Scientist: The target is a Myb-like domain-containing protein from Aphanomyces invadans.

Target sequence: MSEQDEAIRRKKTAFRFSVSADIDLLKEVVMIAPFEAAYGQTGAGWEGICEHMRVSHGDTLTTASCRKRFDDLYSAFKKATLKALRASGTEEEYQERDQLLQGISDMVL

Starting minibinder: NEEEVEEIIEELREALRYLRELYERLREAARGDNERKEEIRREMQEFYEDNPPFREAEKILKEKGIDPEKVRIIKRLLFKIQVFVRN

Modelled complex:
Amino acid sequence: MSEQDEAIRRKKTAFRFSVSADIDLLKEVVMIAPFEAAYGQTGAGWEGICEHMRVSHGDTLTTASCRKRFDDLYSAFKKATLKALRASGTEEEYQERDQLLQGISDMVL
Amino acid sequence: NEEEVEEIIEELREALRYLRELYERLREAARGDNERKEEIRREMQEFYEDNPPFREAEKILKEKGIDPEKVRIIKRLLFKIQVFVRN
Repeated sequence: MSEQDEAIRRKKTAFRFSVSADIDLLKEVVMIAPFEAAYGQTGAGWEGICEHMRVSHGDTLTTASCRKRFDDLYSAFKKATLKALRASGTEEEYQERDQLLQGISDMVL
Repeated sequence: NEEEVEEIIEELREALRYLRELYERLREAARGDNERKEEIRREMQEFYEDNPPFREAEKILKEKGIDPEKVRIIKRLLFKIQVFVRN
């Protein structure tokens, strides 16, 4: 395997959400609250969330990936299938992620 | 005492507005300026510890006969405030 192939693989290794990164994303969702934005301004909220995430997690994050991860987390929470979104994390981090999703669900309802 | 509950709700809304402002300053700080970021985090924690509406809100939630709608509002506000403080 050439050195160029390894570099390409490393470049293509996109950001992968750990439970810690999921927690940071969910905190940003609570803080910026894109679902509370004025009609038509939800996208700006998500751009702000991704910008904040990049500060802590690097420039490979995109607004689309942050939004998709939130949708996946929230959908899995609503279906009680959140364990299917296993990521590297401690039991305490999994508990915090669950608590954040529960609080977000209460706000949206 | 419904007048006290409404007053606490308004105080929690004001507190949340202030914490959002501090959070925006935290996120605007330069990436390498960790001293400024830690100072802002410390200010958020001190604000939470030094301001009685948070403890008064928790006391109100333990009382019986409170309007369930207002209980939900207080719980939502406290949830948001704790997320800012624990950032």

All structures and binding effects here come from computer prediction, with none measured in a laboratory.

Is the binder predicted to be worse after Arg20→His/Lys80→Asn, in its first and fourth helices?

Colleague: Yes, far worse. In the starting design, our reference, Arg20 hydrogen-bonds to the backbone of target Met31, while Lys80 forms a salt bridge with target Glu36 and rests on Met107. The variant has no reliable placement on the target. The shorter side chains may not reach those partners, but either substitution could be responsible.

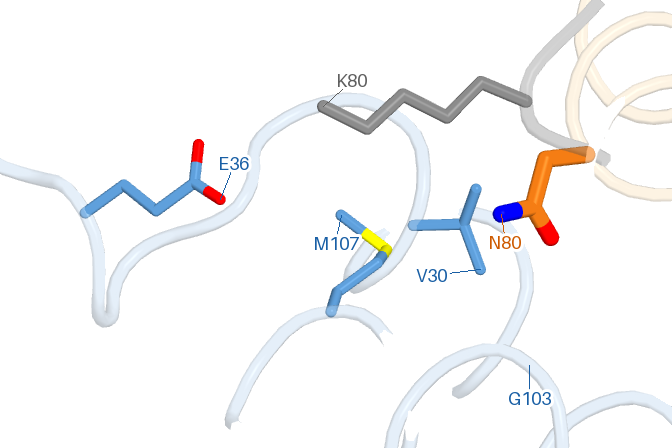
Lys80→Asn near target Glu36 and Met107, with the old side chain gray, the new one orange and target residues blue. Only one of the repeated predictions is pictured each time, with dashes for its possible hydrogen bonds; the description keeps to bonds found in a majority of the models.

Scientist: Does Phe79→Leu, in helix 4, make the modelled binder stickier?

Colleague: No, it is predicted to be much less sticky. Phe79 lies against target Val30, Leu100, Gly103 and Met107, and with leucine no convincing complex emerges. Leucine is also hydrophobic, but probably covers this patch less well than a broad ring.

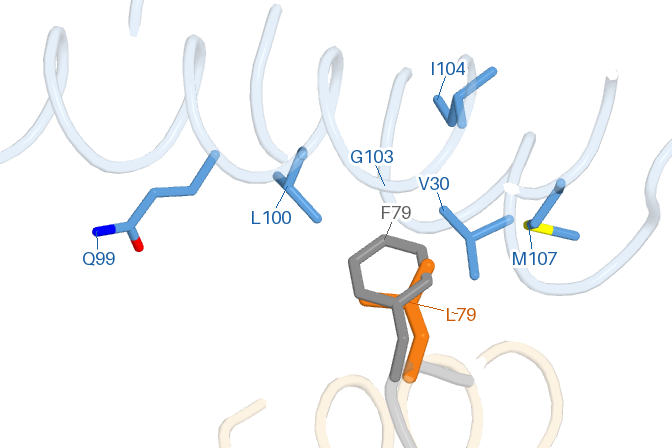
Phe79→Leu near target Val30, Leu100, Gly103 and Met107.

Scientist: Which way does predicted binding move with Arg27→Met/Phe79→Glu?

Colleague: Sharply downward, with the binder's position left uncertain. Arg27, in helix 1, originally pairs with target Glu28, touches His52 and hydrogen-bonds to its backbone. Putting a charge on Phe79's hydrophobic patch is plausibly costly, though this pair cannot separate the two effects.

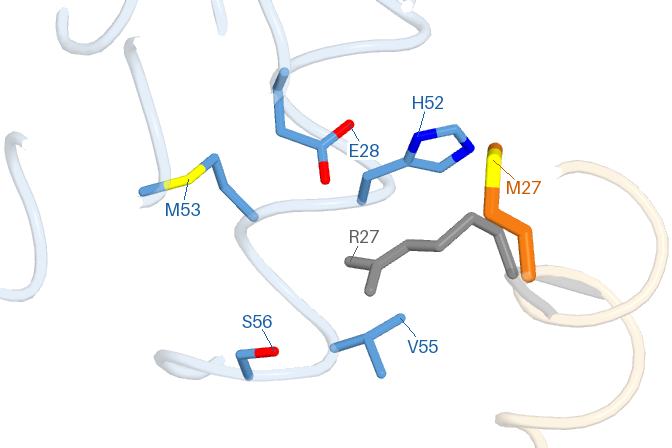
Arg27→Met, overlaid on the earlier design's pose, near target Glu28, His52 and Val55.

Scientist: Would you expect Gln82→Lys, in helix 4, to bind less well than the reference?

Colleague: No, I would expect comparable binding. Neither side chain makes lasting contact with the target, so the added charge has no evident partner. The reference stays.

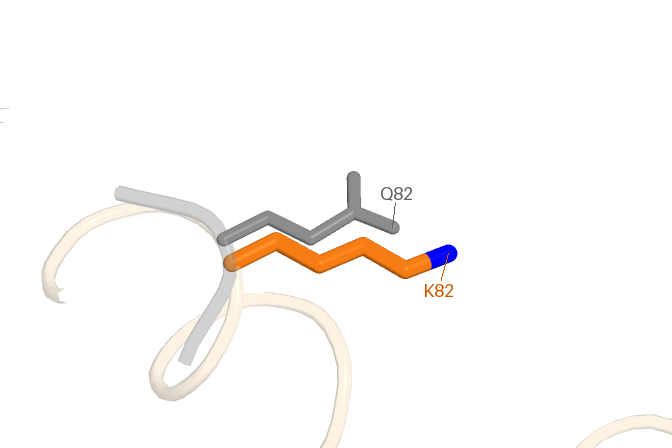
Gln82→Lys, with no target residue close enough to draw.

Scientist: Is the binder worse after Arg31→Met/Phe84→Lys?

Colleague: Yes, it is predicted to bind worse. Binder position 31, in helix 1, only grazes target Val55 either way. In helix 4, Lys84 keeps Phe84's contact with target Met31 and adds a backbone hydrogen bond. That may not make up for losing a ring against methionine, although the other substitution could contribute.

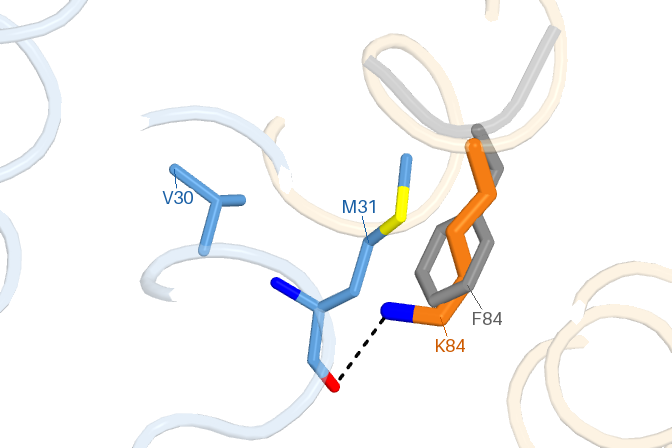
Phe84→Lys near target Val30 and Met31.

Scientist: Does Arg27→Met alone make it stickier?

Colleague: Yes, the prediction is stickier, and this becomes the reference. Met27 gives up the salt bridge to target Glu28 and the backbone bond to His52, but nestles against His52 and Val55. Flexible, nonpolar packing seems worth more here than those polar links. This also points to Glu79 as the problem in the earlier pair.

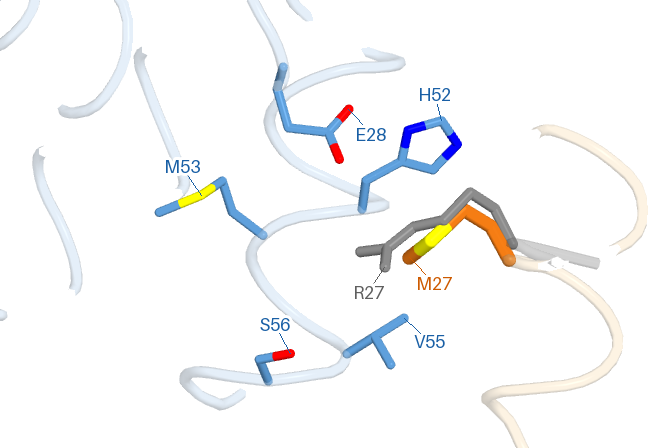
Arg27→Met near target Glu28, His52 and Val55.

Scientist: Where does binding go with Glu24→Gln/Arg76→Leu?

Colleague: Downward, in the prediction. Position 24, in helix 1, has no persistent contact before or after. In helix 4, Leu76 keeps Arg76's contact with target Met107 and adds Asp106. Both substitutions remove a charge, but the contacts do not explain the decline.

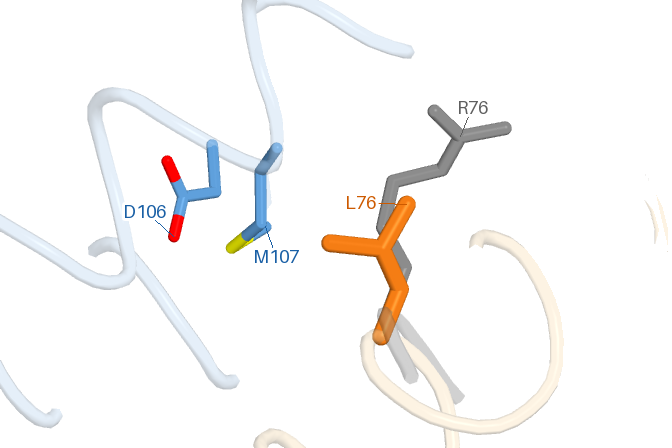
Arg76→Leu near target Asp106 and Met107.

Scientist: Is weaker binding predicted for Phe84→Tyr/Asn87→Gln?

Colleague: No, better binding is predicted, and both enter the reference. Tyr84 keeps a ring on target Met31. At the binder's tail, Asn87 only skims target Lys27 and Met31, whereas the longer Gln87 settles against Met31. Fuller coverage of that methionine may help, though neither substitution can take the credit alone.

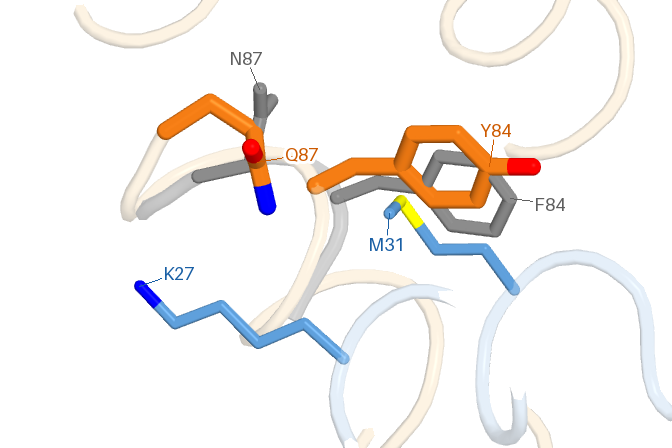
Phe84→Tyr/Asn87→Gln near target Lys27 and Met31.

Scientist: Is Val83→Phe/Tyr84→Ile, both in helix 4, a worse binder than that reference?

Colleague: Yes, far worse by prediction. Phe83 retains valine's contacts with target Lys27, Val30 and Met31 and reaches Leu100. Ile84 still touches Met31, and binder Arg20 gains a bond to that residue's backbone. The added contacts don't account for the drop; crowding at 83 or the missing ring at 84 might.

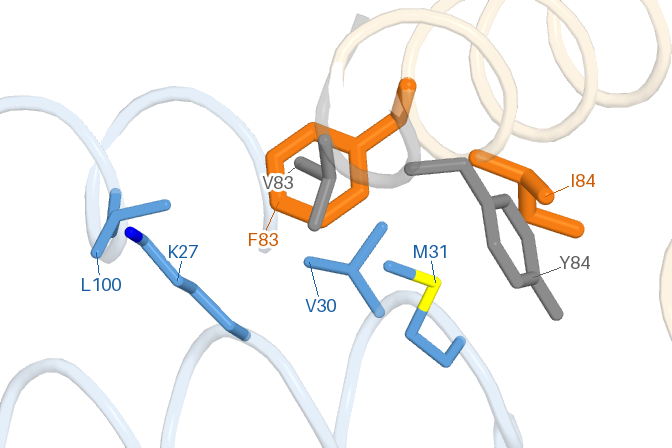
Val83→Phe/Tyr84→Ile near target Lys27, Val30, Met31 and Leu100.

Scientist: Does Met27→Arg/Lys80→Arg make it stickier?

Colleague: No, it is modelled as much less sticky. Arg27 loses methionine's packing on target His52 and only brushes Ile32 and Gly48. Nearby, binder Tyr23 stops packing against target Glu28, and binder Glu24 loses a hydrogen bond it makes to His52 in the reference. Arg80 keeps target Glu36 and Met107 but leaves Val30. I suspect position 27, since methionine was already favored there.

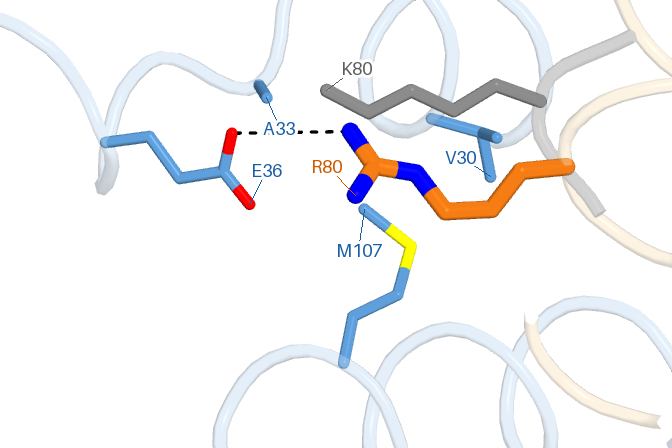
Lys80→Arg near target Val30, Glu36 and Met107.

Scientist: Which direction does binding take with Met27→Ala/Gln87→Ile?

Colleague: Steeply downward, as computed. Ala27 hardly reaches target His52, while Ile87 still lies on target Met31. Alanine is probably too short to replace methionine, though isoleucine may share the blame.

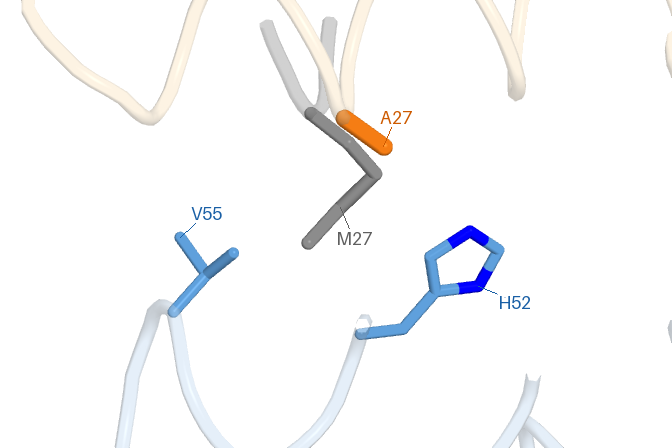
Met27→Ala near target His52 and Val55.

Scientist: Is Glu24→Val/Arg31→Glu expected to bind less well than the reference?

Colleague: Yes, much weaker binding is predicted. Val24 cannot hydrogen-bond to target His52, and binder Glu31 loses arginine's light contact with target Glu51 and Val55. A negative charge near Glu51 could also be repelled, but the effects aren't separated.

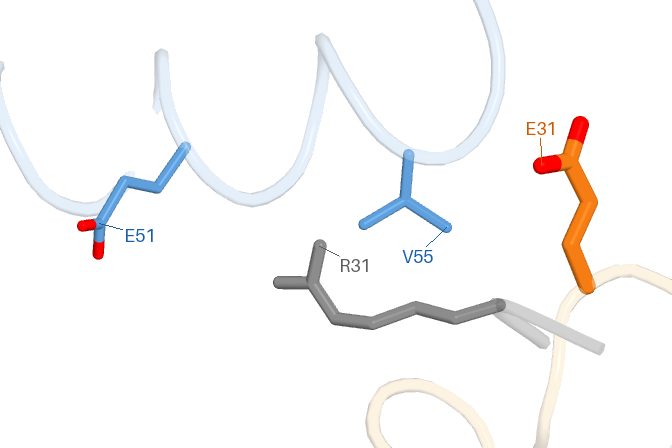
Arg31→Glu near target Glu51 and Val55.

Scientist: Is the binder worse after Tyr84→Lys alone?

Colleague: Yes, predicted binding is far worse. Lysine still touches target Met31, and binder Phe79 even picks up target Leu100. Merely touching Met31 seems insufficient: an aromatic face probably suits its sulfur-containing side chain better, consistent with the earlier Lys84 and Ile84 variants.

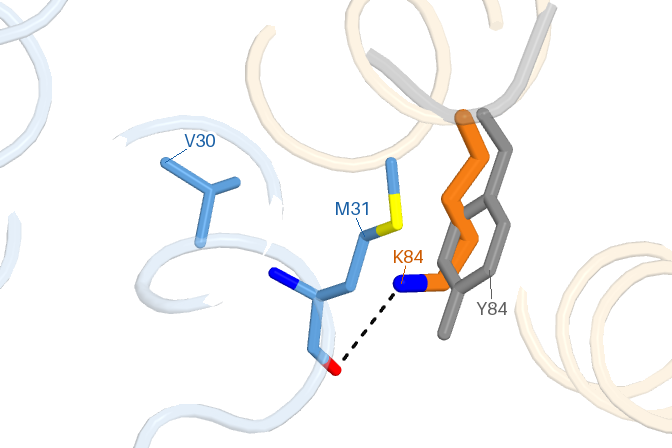
Tyr84→Lys near target Val30 and Met31.

Scientist: Does Met27→Phe/Phe79→Met add stickiness?

Colleague: No, the modelled binder is far less sticky. Phe27 spreads over target Glu51, His52 and Val55. Met79 keeps target Val30 and Gly103 but trades Met107 for Leu100. Losing the ring at 79 may hurt, as with leucine, or the rigid ring at 27 may fit poorly.

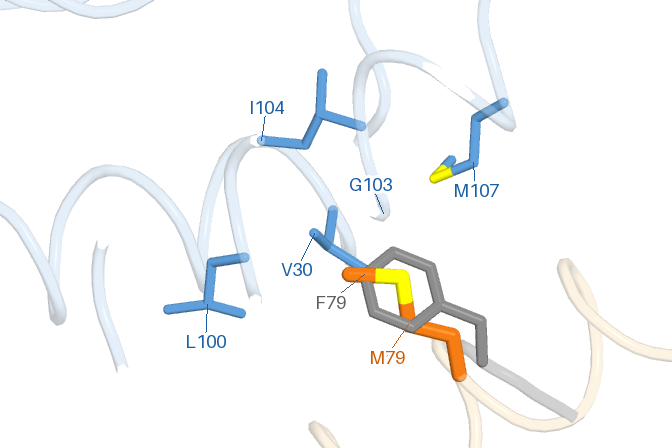
Phe79→Met near target Val30, Leu100, Gly103 and Met107.

Scientist: How does binding move with Arg20→Tyr/Arg76→Ile?

Colleague: It stays about flat in the prediction, so neither is kept. Tyr20 loses a faint contact with target Met31. Ile76 stays on target Met107 but gives up the backbone bond to it and the Glu36 salt bridge that Arg76 makes in this reference. Binder Arg72 may compensate through new backbone bonds to target Asp106 and Leu109.

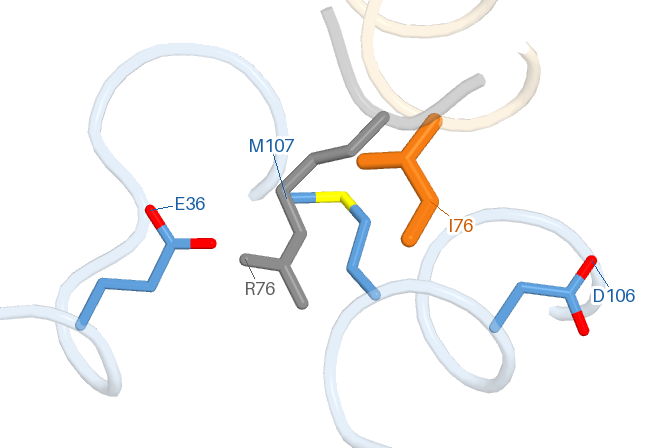
Arg76→Ile near target Glu36, Asp106 and Met107.

Scientist: Would you expect Arg76→Trp/Phe79→Val to weaken binding?

Colleague: No, I would expect similar binding, and the reference holds. Val79 scarcely reaches target Val30, but Trp76 covers target Val30, Phe35, Glu36, Met107 and Val108 and hydrogen-bonds to Glu36. Binder Arg72, Lys75 and Lys80 add contacts too. A large ring one helical turn away seems able to stand in for Phe79.

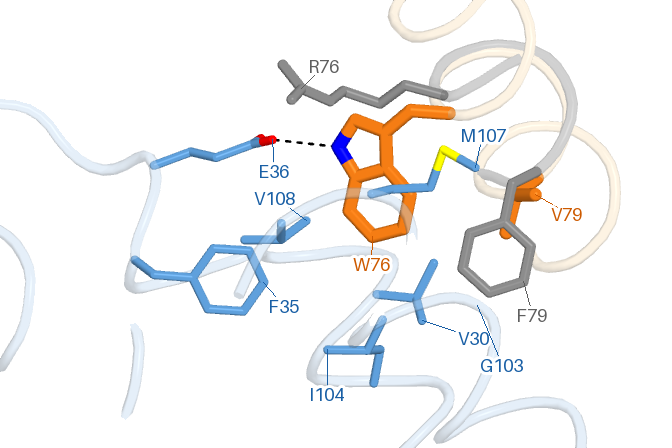
Arg76→Trp/Phe79→Val near target Val30, Phe35, Glu36, Met107 and Val108.

Scientist: Is the binder worse after Arg76→Lys/Lys80→Arg?

Colleague: No, it is predicted to bind better, and this becomes the reference. Lys76 keeps the salt bridge to target Glu36 and the packing on Met107, though not the backbone bond. Arg80 leaves Glu36 and hydrogen-bonds to the backbone of target Val30 and Met31, still lying against Val30 and Met107. The two may divide the work better, with arginine's branched tip serving two backbone carbonyls. Arg80 also appeared in a variant predicted to be much weaker, so its value may depend on its companions.

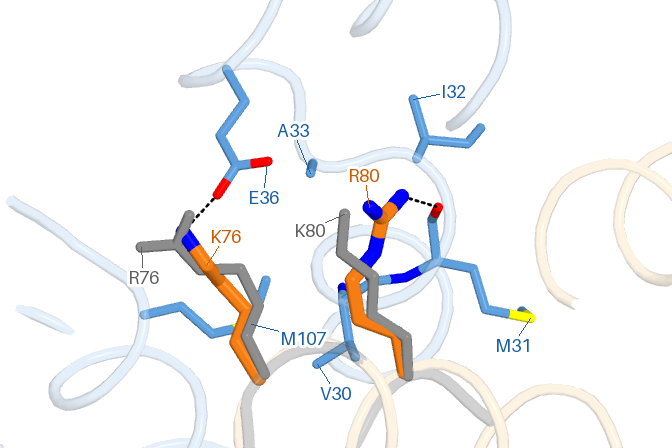
Arg76→Lys/Lys80→Arg near target Val30, Met31, Glu36 and Met107.

Scientist: Does Met27→Phe/Phe79→Trp make it stickier?

Colleague: No, less sticky, according to the prediction. Phe27 adds target Glu51, and Trp79 exchanges target Met107 for Leu100. Meanwhile, binder Glu24 loses its bond to target His52, and Lys76 shifts from target Glu36 and Met107 to Asp106. The larger rings may displace their neighbors, though I can't say which matters more.

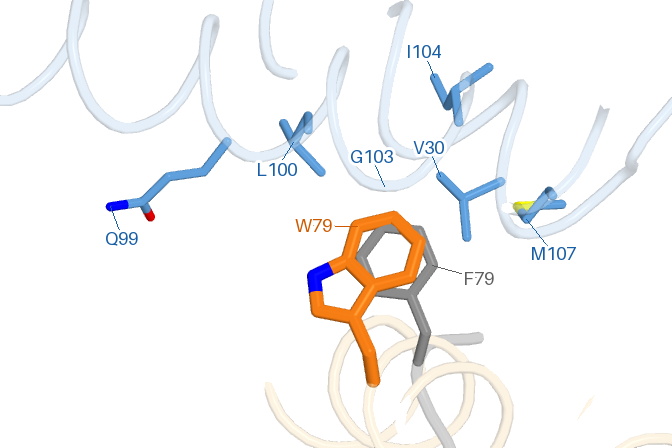
Phe79→Trp near target Val30, Leu100, Gly103 and Met107.

Scientist: Which way does binding go with Leu19→Met, in helix 1?

Colleague: Nowhere much; predicted binding stays flat and the reference stands. Neither residue consistently touches the target, so this conservative exchange has little to alter at the interface.

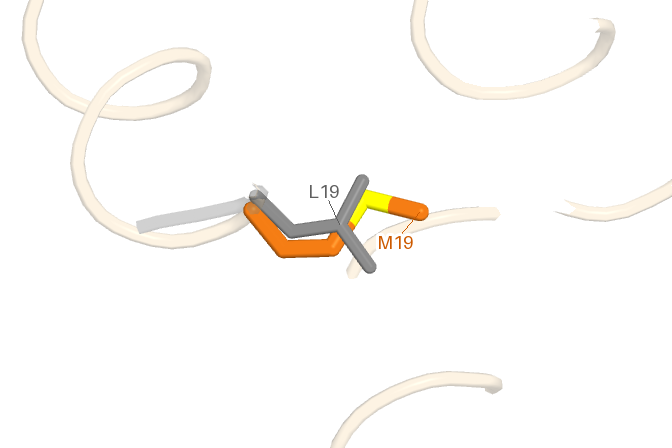
Leu19→Met, with no target residue close enough to draw.

Scientist: Which design is best overall?

Colleague: The one carrying Arg27→Met/Arg76→Lys/Lys80→Arg/Phe84→Tyr/Asn87→Gln. It is predicted to bind far better than the starting design, with a confidently modelled interface.

Its sequence is: NEEEVEEIIEELREALRYLRELYERLMEAARGDNERKEEIRREMQEFYEDNPPFREAEKILKEKGIDPEKVRIIKKLLFRIQVYVRQ

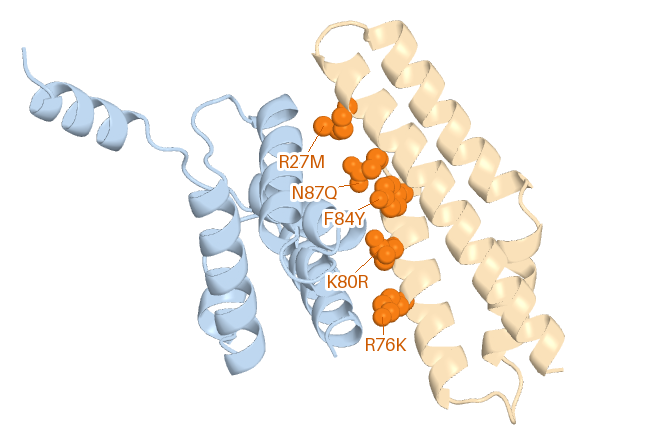
The final complex, with the target pale blue, the binder pale orange and side chains that differ from the start as orange spheres.

Scientist: What does this target want from a binder?

Colleague: The predictions favor nonpolar packing from two helices, edged with polar contacts. In helix 4, they favor Phe79 over target Val30, Gly103 and Met107, and an aromatic residue at 84 against target Met31, flanked by compact Val83 and by Gln87. Two long, positive side chains work as a pair: Lys76 for target Glu36 and Arg80 for the backbone of Val30 and Met31.

In helix 1, they favor flexible Met27 against target His52 and Val55. The best design also keeps Tyr23 and Glu24 hydrogen-bonded to target Glu28 and His52, respectively, and Arg31 on target Val55. Binder positions 19 and 82 make little difference with the substitutions tried.

The clearest choices to avoid are arginine at 27, lysine at 84 and shrinking Phe79 without supplying a ring nearby. Glu79, Phe83, Ala27, Phe27 and Val24/Glu31 are also suspect, though seen only in pairs. Extra contacts alone do not reliably improve predicted binding; the fit of each side chain appears to matter more.